Side-chain changes in a minibinder against a sensory transduction regulator

The target was a sensory transduction regulator from Rhodobacterales, or possibly one domain of it: MLRTLALTLCLFPVTLTAQESEPAMTAPRMAEIVLALDAEAQITANGIEFTVDDVPVLIVMDVRADRMRAMVPIRAATEMTPEEMLRVMQANFDTALDARYAIAGDRLWGVFIHPLSPLEKDQLISGIAQTVNIANTYGTLFTGGAAQFGAGDSGALQRKLLEDLLEKGQDI

The starting design was a minibinder of 73 residues: MKSLNEAADEVGKNVKTGEELIAAAKEILSGDYSDEEKALVKVIMKIVKLRGSKKPVSVFVKSLKLLLKLLEQ

Co-folded model of the target and the binder:
């Protein structure tokens, strides 16, 4: 009689490490993380202004409301056709992930909006990377994408941007 | 008791060199300021260092006042 049960090992507890000991996000912590991404980042009356992959980014915080936005200007909204606006709305569902296209002040923006204090470092960096990505890929919404040169290279370049930014923020 | 805004003004008036700025920042960090206020001073000193600024005192005072204004909205 074989008493040797195959131990059904629950080898790894399924643990979500959702509760890390990372400090709450604050304005000075935000600035420190941004400086790791761009050493030329500027503190201005508008917030924190910096550049990622040659794309200008503005972070605005409302500390009292516990909110932040990372914002990238894309183009004049007054020049968009209804067809282009529909394609942008579709992209918000299909491709923008945690970022989104939005219109404010007659301008099309890429935005990432989040509560401030619960925002973790890697979530911020990912949100910035996604916002930069939708700004950089805006033009491809209208070409149909069929004539993409180096399509695998384009995906690799986007992943490389995120990995580079995460590495820059690693020591913070 | 001197506010961080007033301390920034005093730095702008009295501090001339990067070495004097480092000393002034250390005095603020050892003072009776909140953890968030001290974190502002630390991050702004990092800005000054990374830029290698020819005018480190001016960068410090301007950046600190802007971040303080942001927090007070």
């Amino acid at each position: 009689m074989l008493r040797t049960l195959a131990l059904t090992l629950c080898l790894f507890p399924v643990t979500l490490t959702a509760q890390e000991s990372e400090p709450a996000m604050t304005a000075p912590r935000m600035a420190e993380i941004v400086l790791a991404l761009d050493a030329e980042a500027q503190i201005t009356a508008n917030g924190i202004e910096f550049t990622v992959d040659d794309v200008p980014v503005l972070i605005v915080m409302d500390v009292r409301a516990d909110r932040m936005r990372a914002m990238v200007p894309i183009r004049a909204a007054t020049e968009m056709t209804p067809e282009e606006m529909l394609r942008v709305m579709q992209a918000n569902f299909d491709t923008a992930l945690d970022a989104r296209y939005a219109i404010a002040g007659d301008r099309l923006w890429g935005v990432f909006i989040h509560p401030l204090s619960p925002l973790e470092k890697d979530q911020l960096i990912s949100g910035i990377a996604q916002t930069v990505n939708i700004a950089n890929t805006y033009g491809t919404l209208f070409t149909g994408g069929a004539a993409q040169f180096g399509a695998g290279d384009s995906g690799a370049l986007q992943r490389k941007l995120l990995e580079d930014l995460l590495e820059k923020g690693q020591d913070i | 008791m001197k506010s961080l805004n007033e301390a920034a003004d005093e730095v702008g008036k009295n501090v001339k060199t990067g070495e004097e700025l480092i000393a002034a920042a250390k005095e603020i960090l050892s003072g009776d300021y909140s953890d968030e206020e001290k974190a502002l001073v630390k991050v702004i000193m990092k800005i000054v260092k990374l830029r290698g600024s020819k005018k480190p005192v001016s960068v410090f005072v301007k950046s600190l006042k802007l971040l303080l204004k942001l927090l007070e909205q």

The site comprised a target helix bearing Ala27, Pro28, Ala31, Glu32 and Leu35, the loop from Ala39 to Gly47, and a patch from Met61 to Arg64. The binder's third helix lay along the target helix and reached the start of the loop, while its fourth helix covered target Ile43, Thr44 and Ala45. All structures and outcomes here were computed, and no binding was measured.

Each trial was compared with the parent, meaning the best design up to that point. Mutated residues always belong to the binder.

1. Leu40→His changed a third-helix residue that rested against target Pro28. The mutation was predicted to be harmful and was dropped. Histidine still touched Pro28, and binder Leu67 reached target Ala27 and Pro28, but binder Glu36 and Leu50 lost contact with target Pro28 and Ala39, respectively. A polar ring may have been a poorer neighbor for the nonpolar proline than an aliphatic side chain.

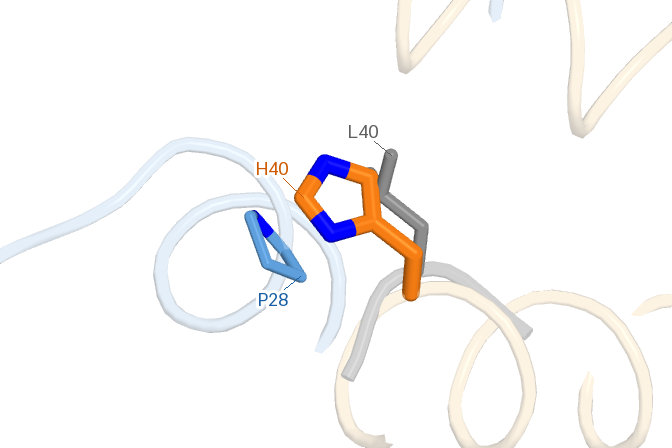
Leu40→His beside target Pro28, with the old side chain in gray, the new one in orange and the target in blue. The close-ups each come from a single predicted structure, whose polar contacts are dashed; some don't hold up in repeat predictions, and the text doesn't count them.

2. Leu67→Tyr replaced a fourth-helix leucine that touched target Ile43. Predicted affinity fell, and leucine stayed. The tyrosine hydrogen-bonded to the backbone of target Ala27 and contacted Ala27, Ala31, Ile43, Ile48 and Met61, while binder Leu66 lost its contact with Ile43. Accommodating the ring may have disturbed the neighboring packing; a wider set of contacts did not make a better design.

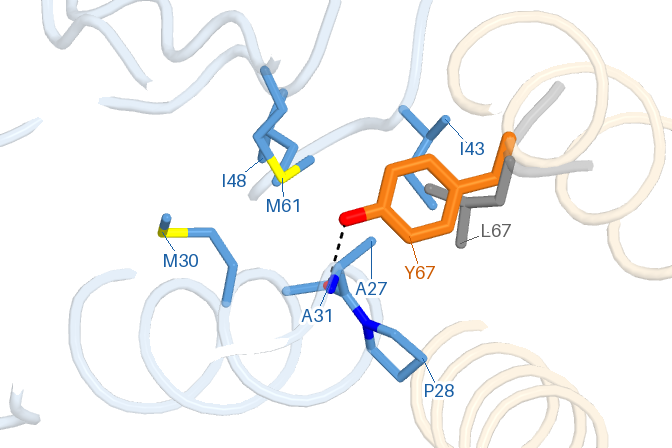
Leu67→Tyr among target Ala27, Pro28, Met30, Ala31, Ile43, Ile48 and Met61.

3. Lys46→Tyr exchanged a third-helix lysine that formed a salt bridge with target Glu32 and lay against Leu35. The result was a large predicted loss, and the parent was retained. The variant could not be placed reliably on the target, so its contacts were unknown. Loss of the positive charge near Glu32, or of lysine's long, flexible reach, was a plausible cause.

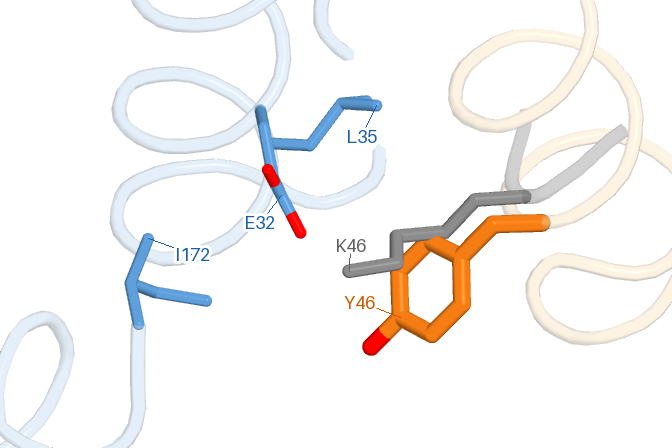
Lys46→Tyr, superimposed on the parent's pose, with target Glu32, Leu35 and Ile172.

4. Glu36→Ala + Leu66→Gln altered both interface helices. Glu36 had touched target Pro28, and Leu66 had covered target Ile43, Thr44 and Ala45. Predicted affinity was far lower, and neither mutation was kept. No dependable binding arrangement emerged. A polar amide may have been a poor substitute for leucine against the loop, but the two effects could not be separated.

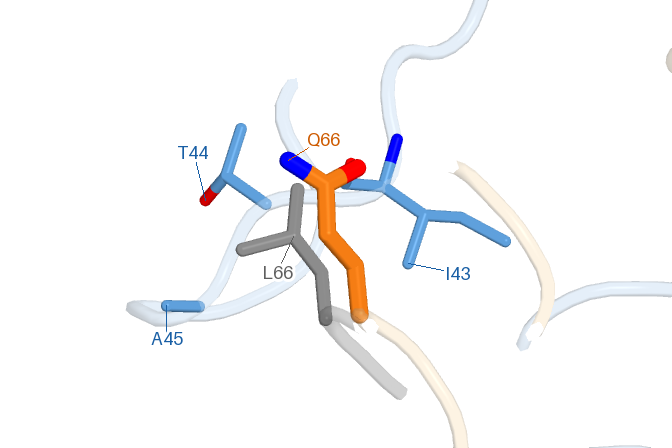
Leu66→Gln with target Ile43, Thr44 and Ala45.

5. Ala39→Trp enlarged a third-helix residue whose methyl group met target Pro28. This was predicted to be very harmful, so alanine remained. The binder's position became uncertain, possibly because the indole ring could not fit where the binder and target helices approached closely.

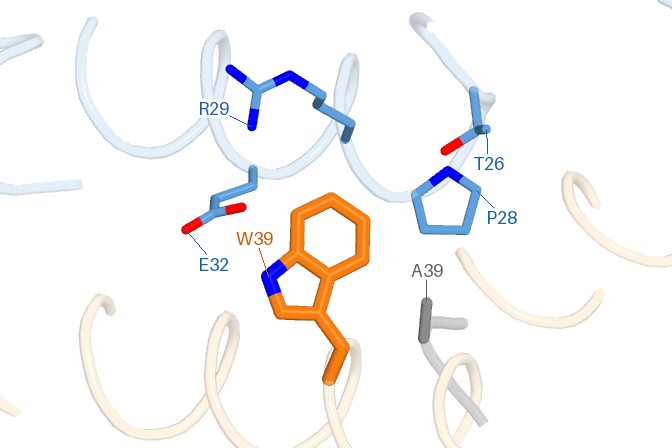
Ala39→Trp near target Thr26, Pro28, Arg29 and Glu32.

6. Lys46→Leu put an aliphatic side chain in place of the lysine that paired with target Glu32 and touched Leu35. Predicted affinity fell steeply, and the mutation was discarded. As with tyrosine, no trustworthy complex was obtained. Two differently shaped, uncharged replacements had now fared alike, suggesting that hydrophobic surface alone could not stand in for lysine.

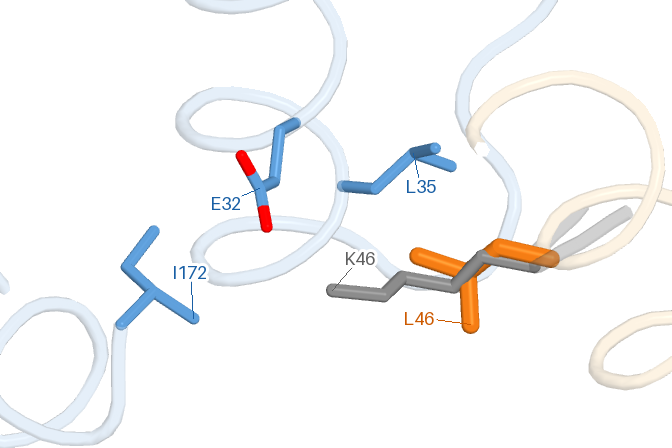
Lys46→Leu with target Glu32, Leu35 and Ile172.

7. Leu67→Val shortened a side chain that lay against target Ile43. A large predicted loss followed, and the parent stood. The modelled binder had no well-defined placement. Valine may have been too short to reach Ile43, and it also favors helices less than leucine does. Together with trial 2, this suggested a position sensitive to both size and shape.

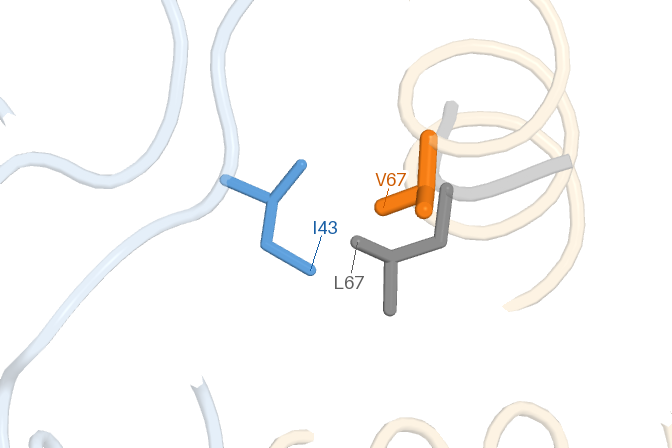
Leu67→Val beside target Ile43.

8. Glu72→Asp trimmed an acidic residue at the end of the fourth helix that had no consistent target contact. The mutation was predicted to be harmless, but it offered no advantage and was not adopted. Aspartate likewise made no lasting contact, and binder Leu50 lost its contact with target Ala39. Keeping the same charge outside the packed interface probably changed little.

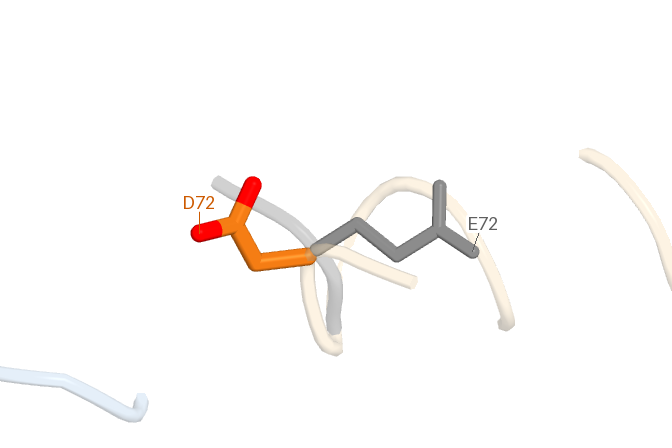
Glu72→Asp, with no target residue near enough to be drawn.

9. Arg51→Gly + Gln73→Asp changed two hydrogen-bonding residues. Arg51, in the third helix, had bonded to target Gln42 and the backbone of Ala41, while the backbone of the terminal Gln73 had bonded to target Arg64. The pair was predicted to be very harmful and was set aside. The complex was too uncertain for contacts to be assigned. Glycine was the likelier cause, since it removes the side chain and tends to destabilize helices, but it was not tested alone.

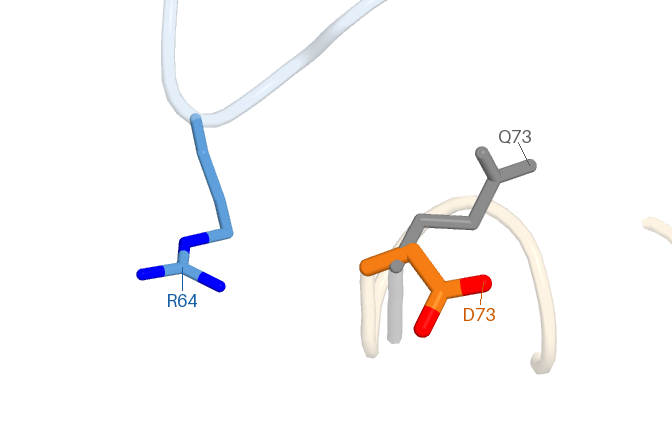
Gln73→Asp beside target Arg64.

10. Leu40→Pro + Leu67→Arg replaced leucines that touched target Pro28 and Ile43, respectively. Predicted affinity was much lower, and both leucines stayed. No reliable docking was found. Either mutation could have been responsible: proline interrupts the backbone hydrogen bonds of a helix, and arginine would bring a charge into largely nonpolar surroundings.

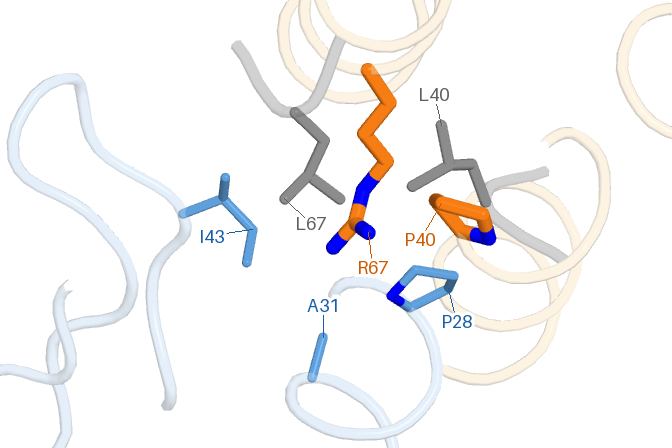
Leu40→Pro + Leu67→Arg, superimposed on the parent's pose, with target Pro28, Ala31 and Ile43.

11. Val43→Ile added one carbon to a third-helix residue seated against target Pro28, Ala31 and Glu32. The predicted loss was large, and valine was retained. Isoleucine kept Ala31 and Glu32 but lost Pro28, and binder Leu50 no longer reached target Ala39. The space may have fitted valine so closely that even a little extra bulk shifted the helix.

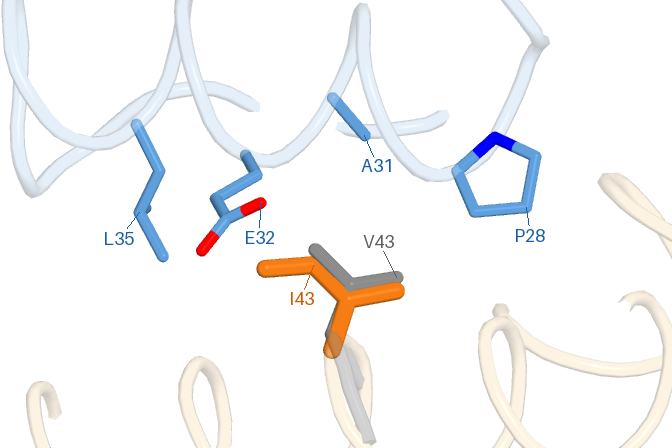
Val43→Ile with target Pro28, Ala31, Glu32 and Leu35.

12. Ala39→Ser + Arg51→Tyr altered the alanine next to target Pro28 and the arginine that bonded to target Ala41 and Gln42. Predicted affinity fell sharply, leaving the parent in place. The binding geometry was unresolved. Tyrosine probably could not reproduce arginine's hydrogen bonds, which would agree with trial 9, although serine's polar hydroxyl may also have contributed.

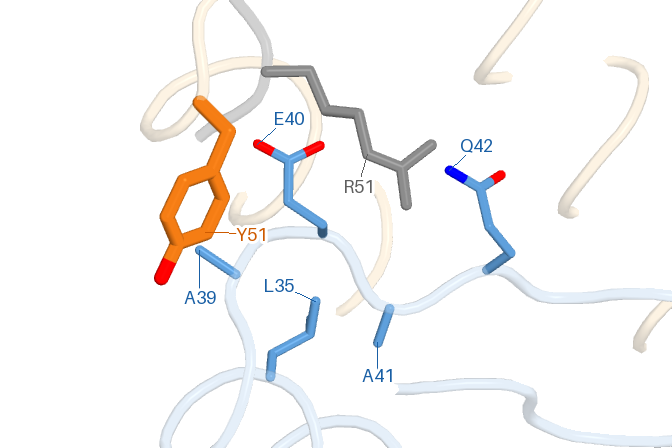
Arg51→Tyr, superimposed on the parent's pose, with target Leu35, Ala39, Glu40, Ala41 and Gln42.

13. Leu71→Met changed a fourth-helix residue that only grazed target Ala27. The mutation was predicted to be helpful, and this variant became the parent. Methionine settled against target Pro28. Binder Glu36, Leu67 and Leu70 gained contacts with target Thr26, Ala27 and Gly47, respectively, while binder Ala39 lost Pro28. The longer, unbranched side chain probably reached nonpolar surface that leucine had left uncovered.

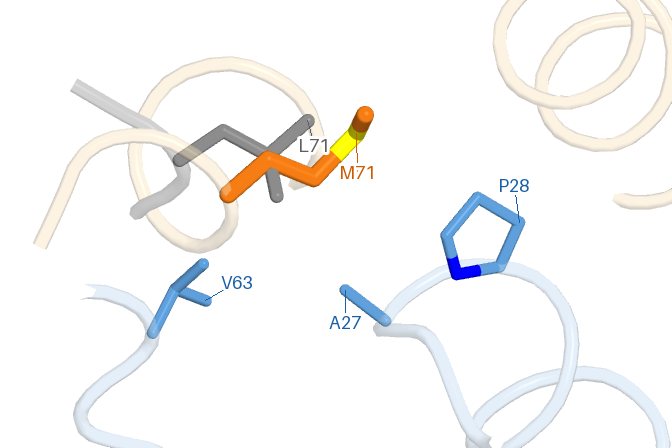
Leu71→Met with target Ala27, Pro28 and Val63.

14. Ile47→Met replaced a third-helix residue lying against target Leu35 and Ile43. Predicted affinity rose, and Met47 was carried forward with Met71. Methionine kept both contacts, binder Ser63 met target Ile43, and binder Met71 reached target Ala27. However, binder Lys46 lost its salt bridge, and binder Arg51 and Gln73 lost hydrogen bonds to the backbones of target Ala41 and Val63, respectively. A flexible side chain may have improved the packing enough to compensate. The result also implied that the value of Lys46 did not rest wholly on a fixed salt bridge.

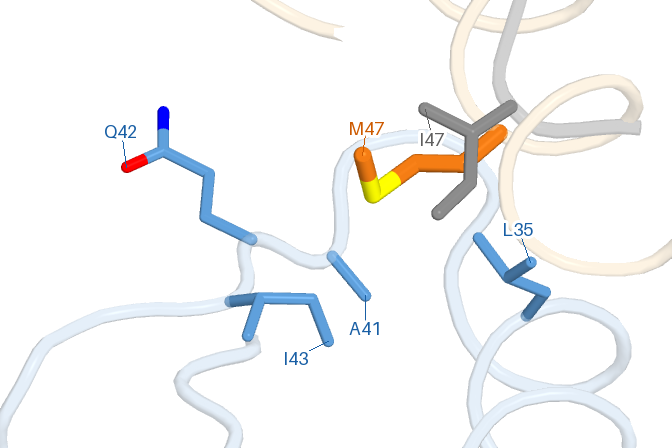
Ile47→Met with target Leu35, Ala41, Gln42 and Ile43.

15. Leu70→Met + Gln73→Asp changed a leucine touching target Gly47 and the glutamine whose backbone bonded to that of target Arg64. Predicted affinity was essentially unchanged, and the parent was kept. Met70 touched target Gly47 and Met61, Asp73 still bonded to Arg64 through its own backbone, and binder Lys46 gained contact with target Leu35. A main-chain interaction may explain the tolerance at position 73, which pointed further toward glycine as the problem in trial 9.

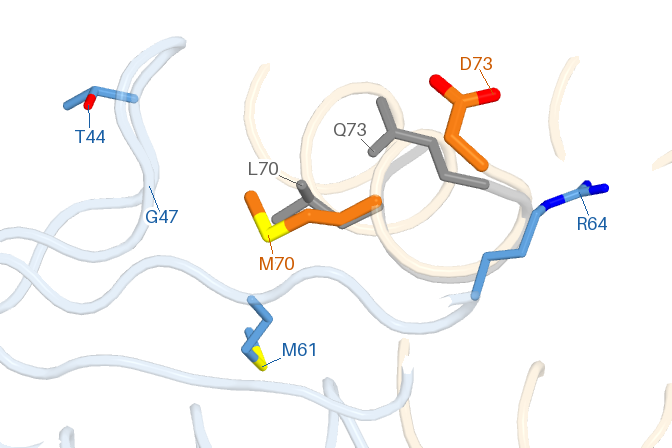
Leu70→Met + Gln73→Asp with target Thr44, Gly47, Met61 and Arg64.

16. Ser63→Thr added a methyl group to a fourth-helix residue in contact with target Ile43. It was predicted to be very harmful and was not kept. Threonine still touched Ile43, and binder Arg51 regained its bond to target Ala41, but binder Met47 lost contact with Ile43. Crowding by the branched side chain was possible, though these modest changes did not explain the size of the loss.

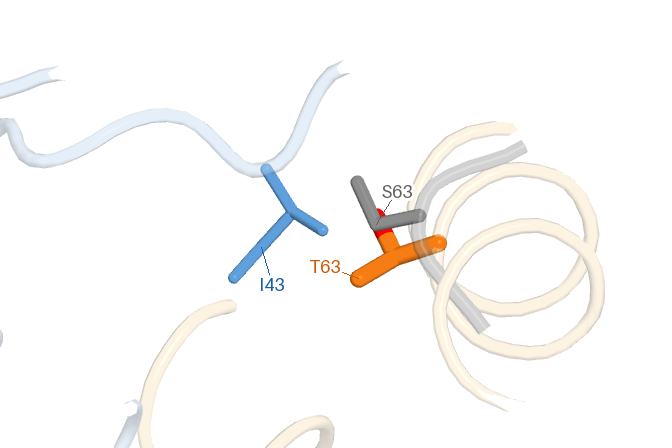
Ser63→Thr beside target Ile43.

17. Leu40→Ala + Val59→Gln changed a leucine that by now only brushed target Pro28 and a fourth-helix valine with no persistent target contact. The pair gave a predicted gain, and both mutations were kept. Ala40 sat against Pro28, while Gln59 made no regular contact. Binder Arg51 lay against target Glu40 and bonded to the backbones of Glu40 and Ala41. Binder Met47 and Ser63 lost target Ile43, and binder Met71 lost target Ala27. The small alanine may have let the third helix settle closer, but neither mutation was tested alone.

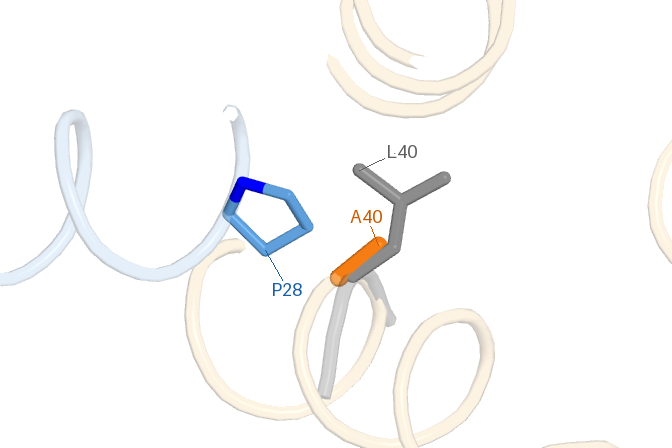
Leu40→Ala beside target Pro28.

The best design came from trial 17 and carried Leu40→Ala + Ile47→Met + Val59→Gln + Leu71→Met. Its predicted affinity was far higher than that of the starting design, and its interface was modelled with confidence.

Its sequence was: MKSLNEAADEVGKNVKTGEELIAAAKEILSGDYSDEEKAAVKVIMKMVKLRGSKKPVSQFVKSLKLLLKLMEQ

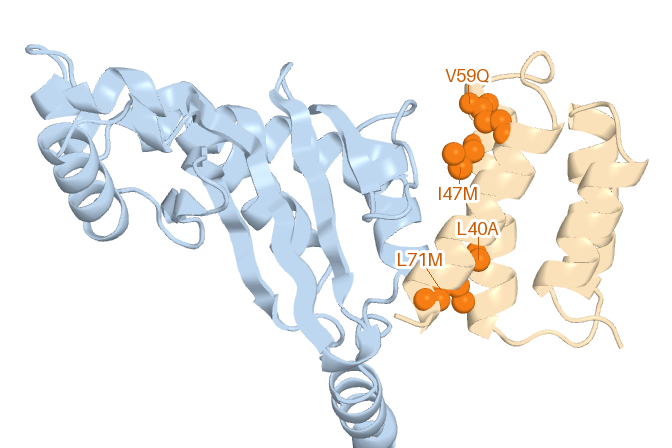
The final complex, with the target in pale blue, the binder in pale orange and the side chains that differ from the start as orange spheres.

Against this target, the predictions favored closely fitted nonpolar side chains flanked by long, basic ones. On the binder's third helix, Ala40 and Val43 suited the surface around target Pro28, with binder Glu36 alongside, and Met47 and Leu50 covered target Leu35. Lysine was preferred at binder position 46, near target Glu32, even without a lasting salt bridge. Binder Arg51 supplied hydrogen bonds to the target backbone from Ala39 to Ala41, although it was only ever replaced in paired mutations.

On the fourth helix, the predictions favored Leu66 and Leu67 against target Ile43, leucine or possibly methionine at position 70 against target Gly47, and a flexible Met71 reaching target Pro28. Binder residues 72 and 73 engaged target Arg64 through their backbones in the final model and appeared less particular about side chains.

The changes to avoid were added bulk at binder positions 39, 43 and 63, histidine at 40, uncharged hydrophobic residues at 46, and either a shorter side chain or an aromatic ring at 67. Paired mutations also cast doubt on proline or glycine within the third helix and on polar residues at 66 or 67. Overall, the predictions appeared to favor the fit of each side chain over the extent of its contacts.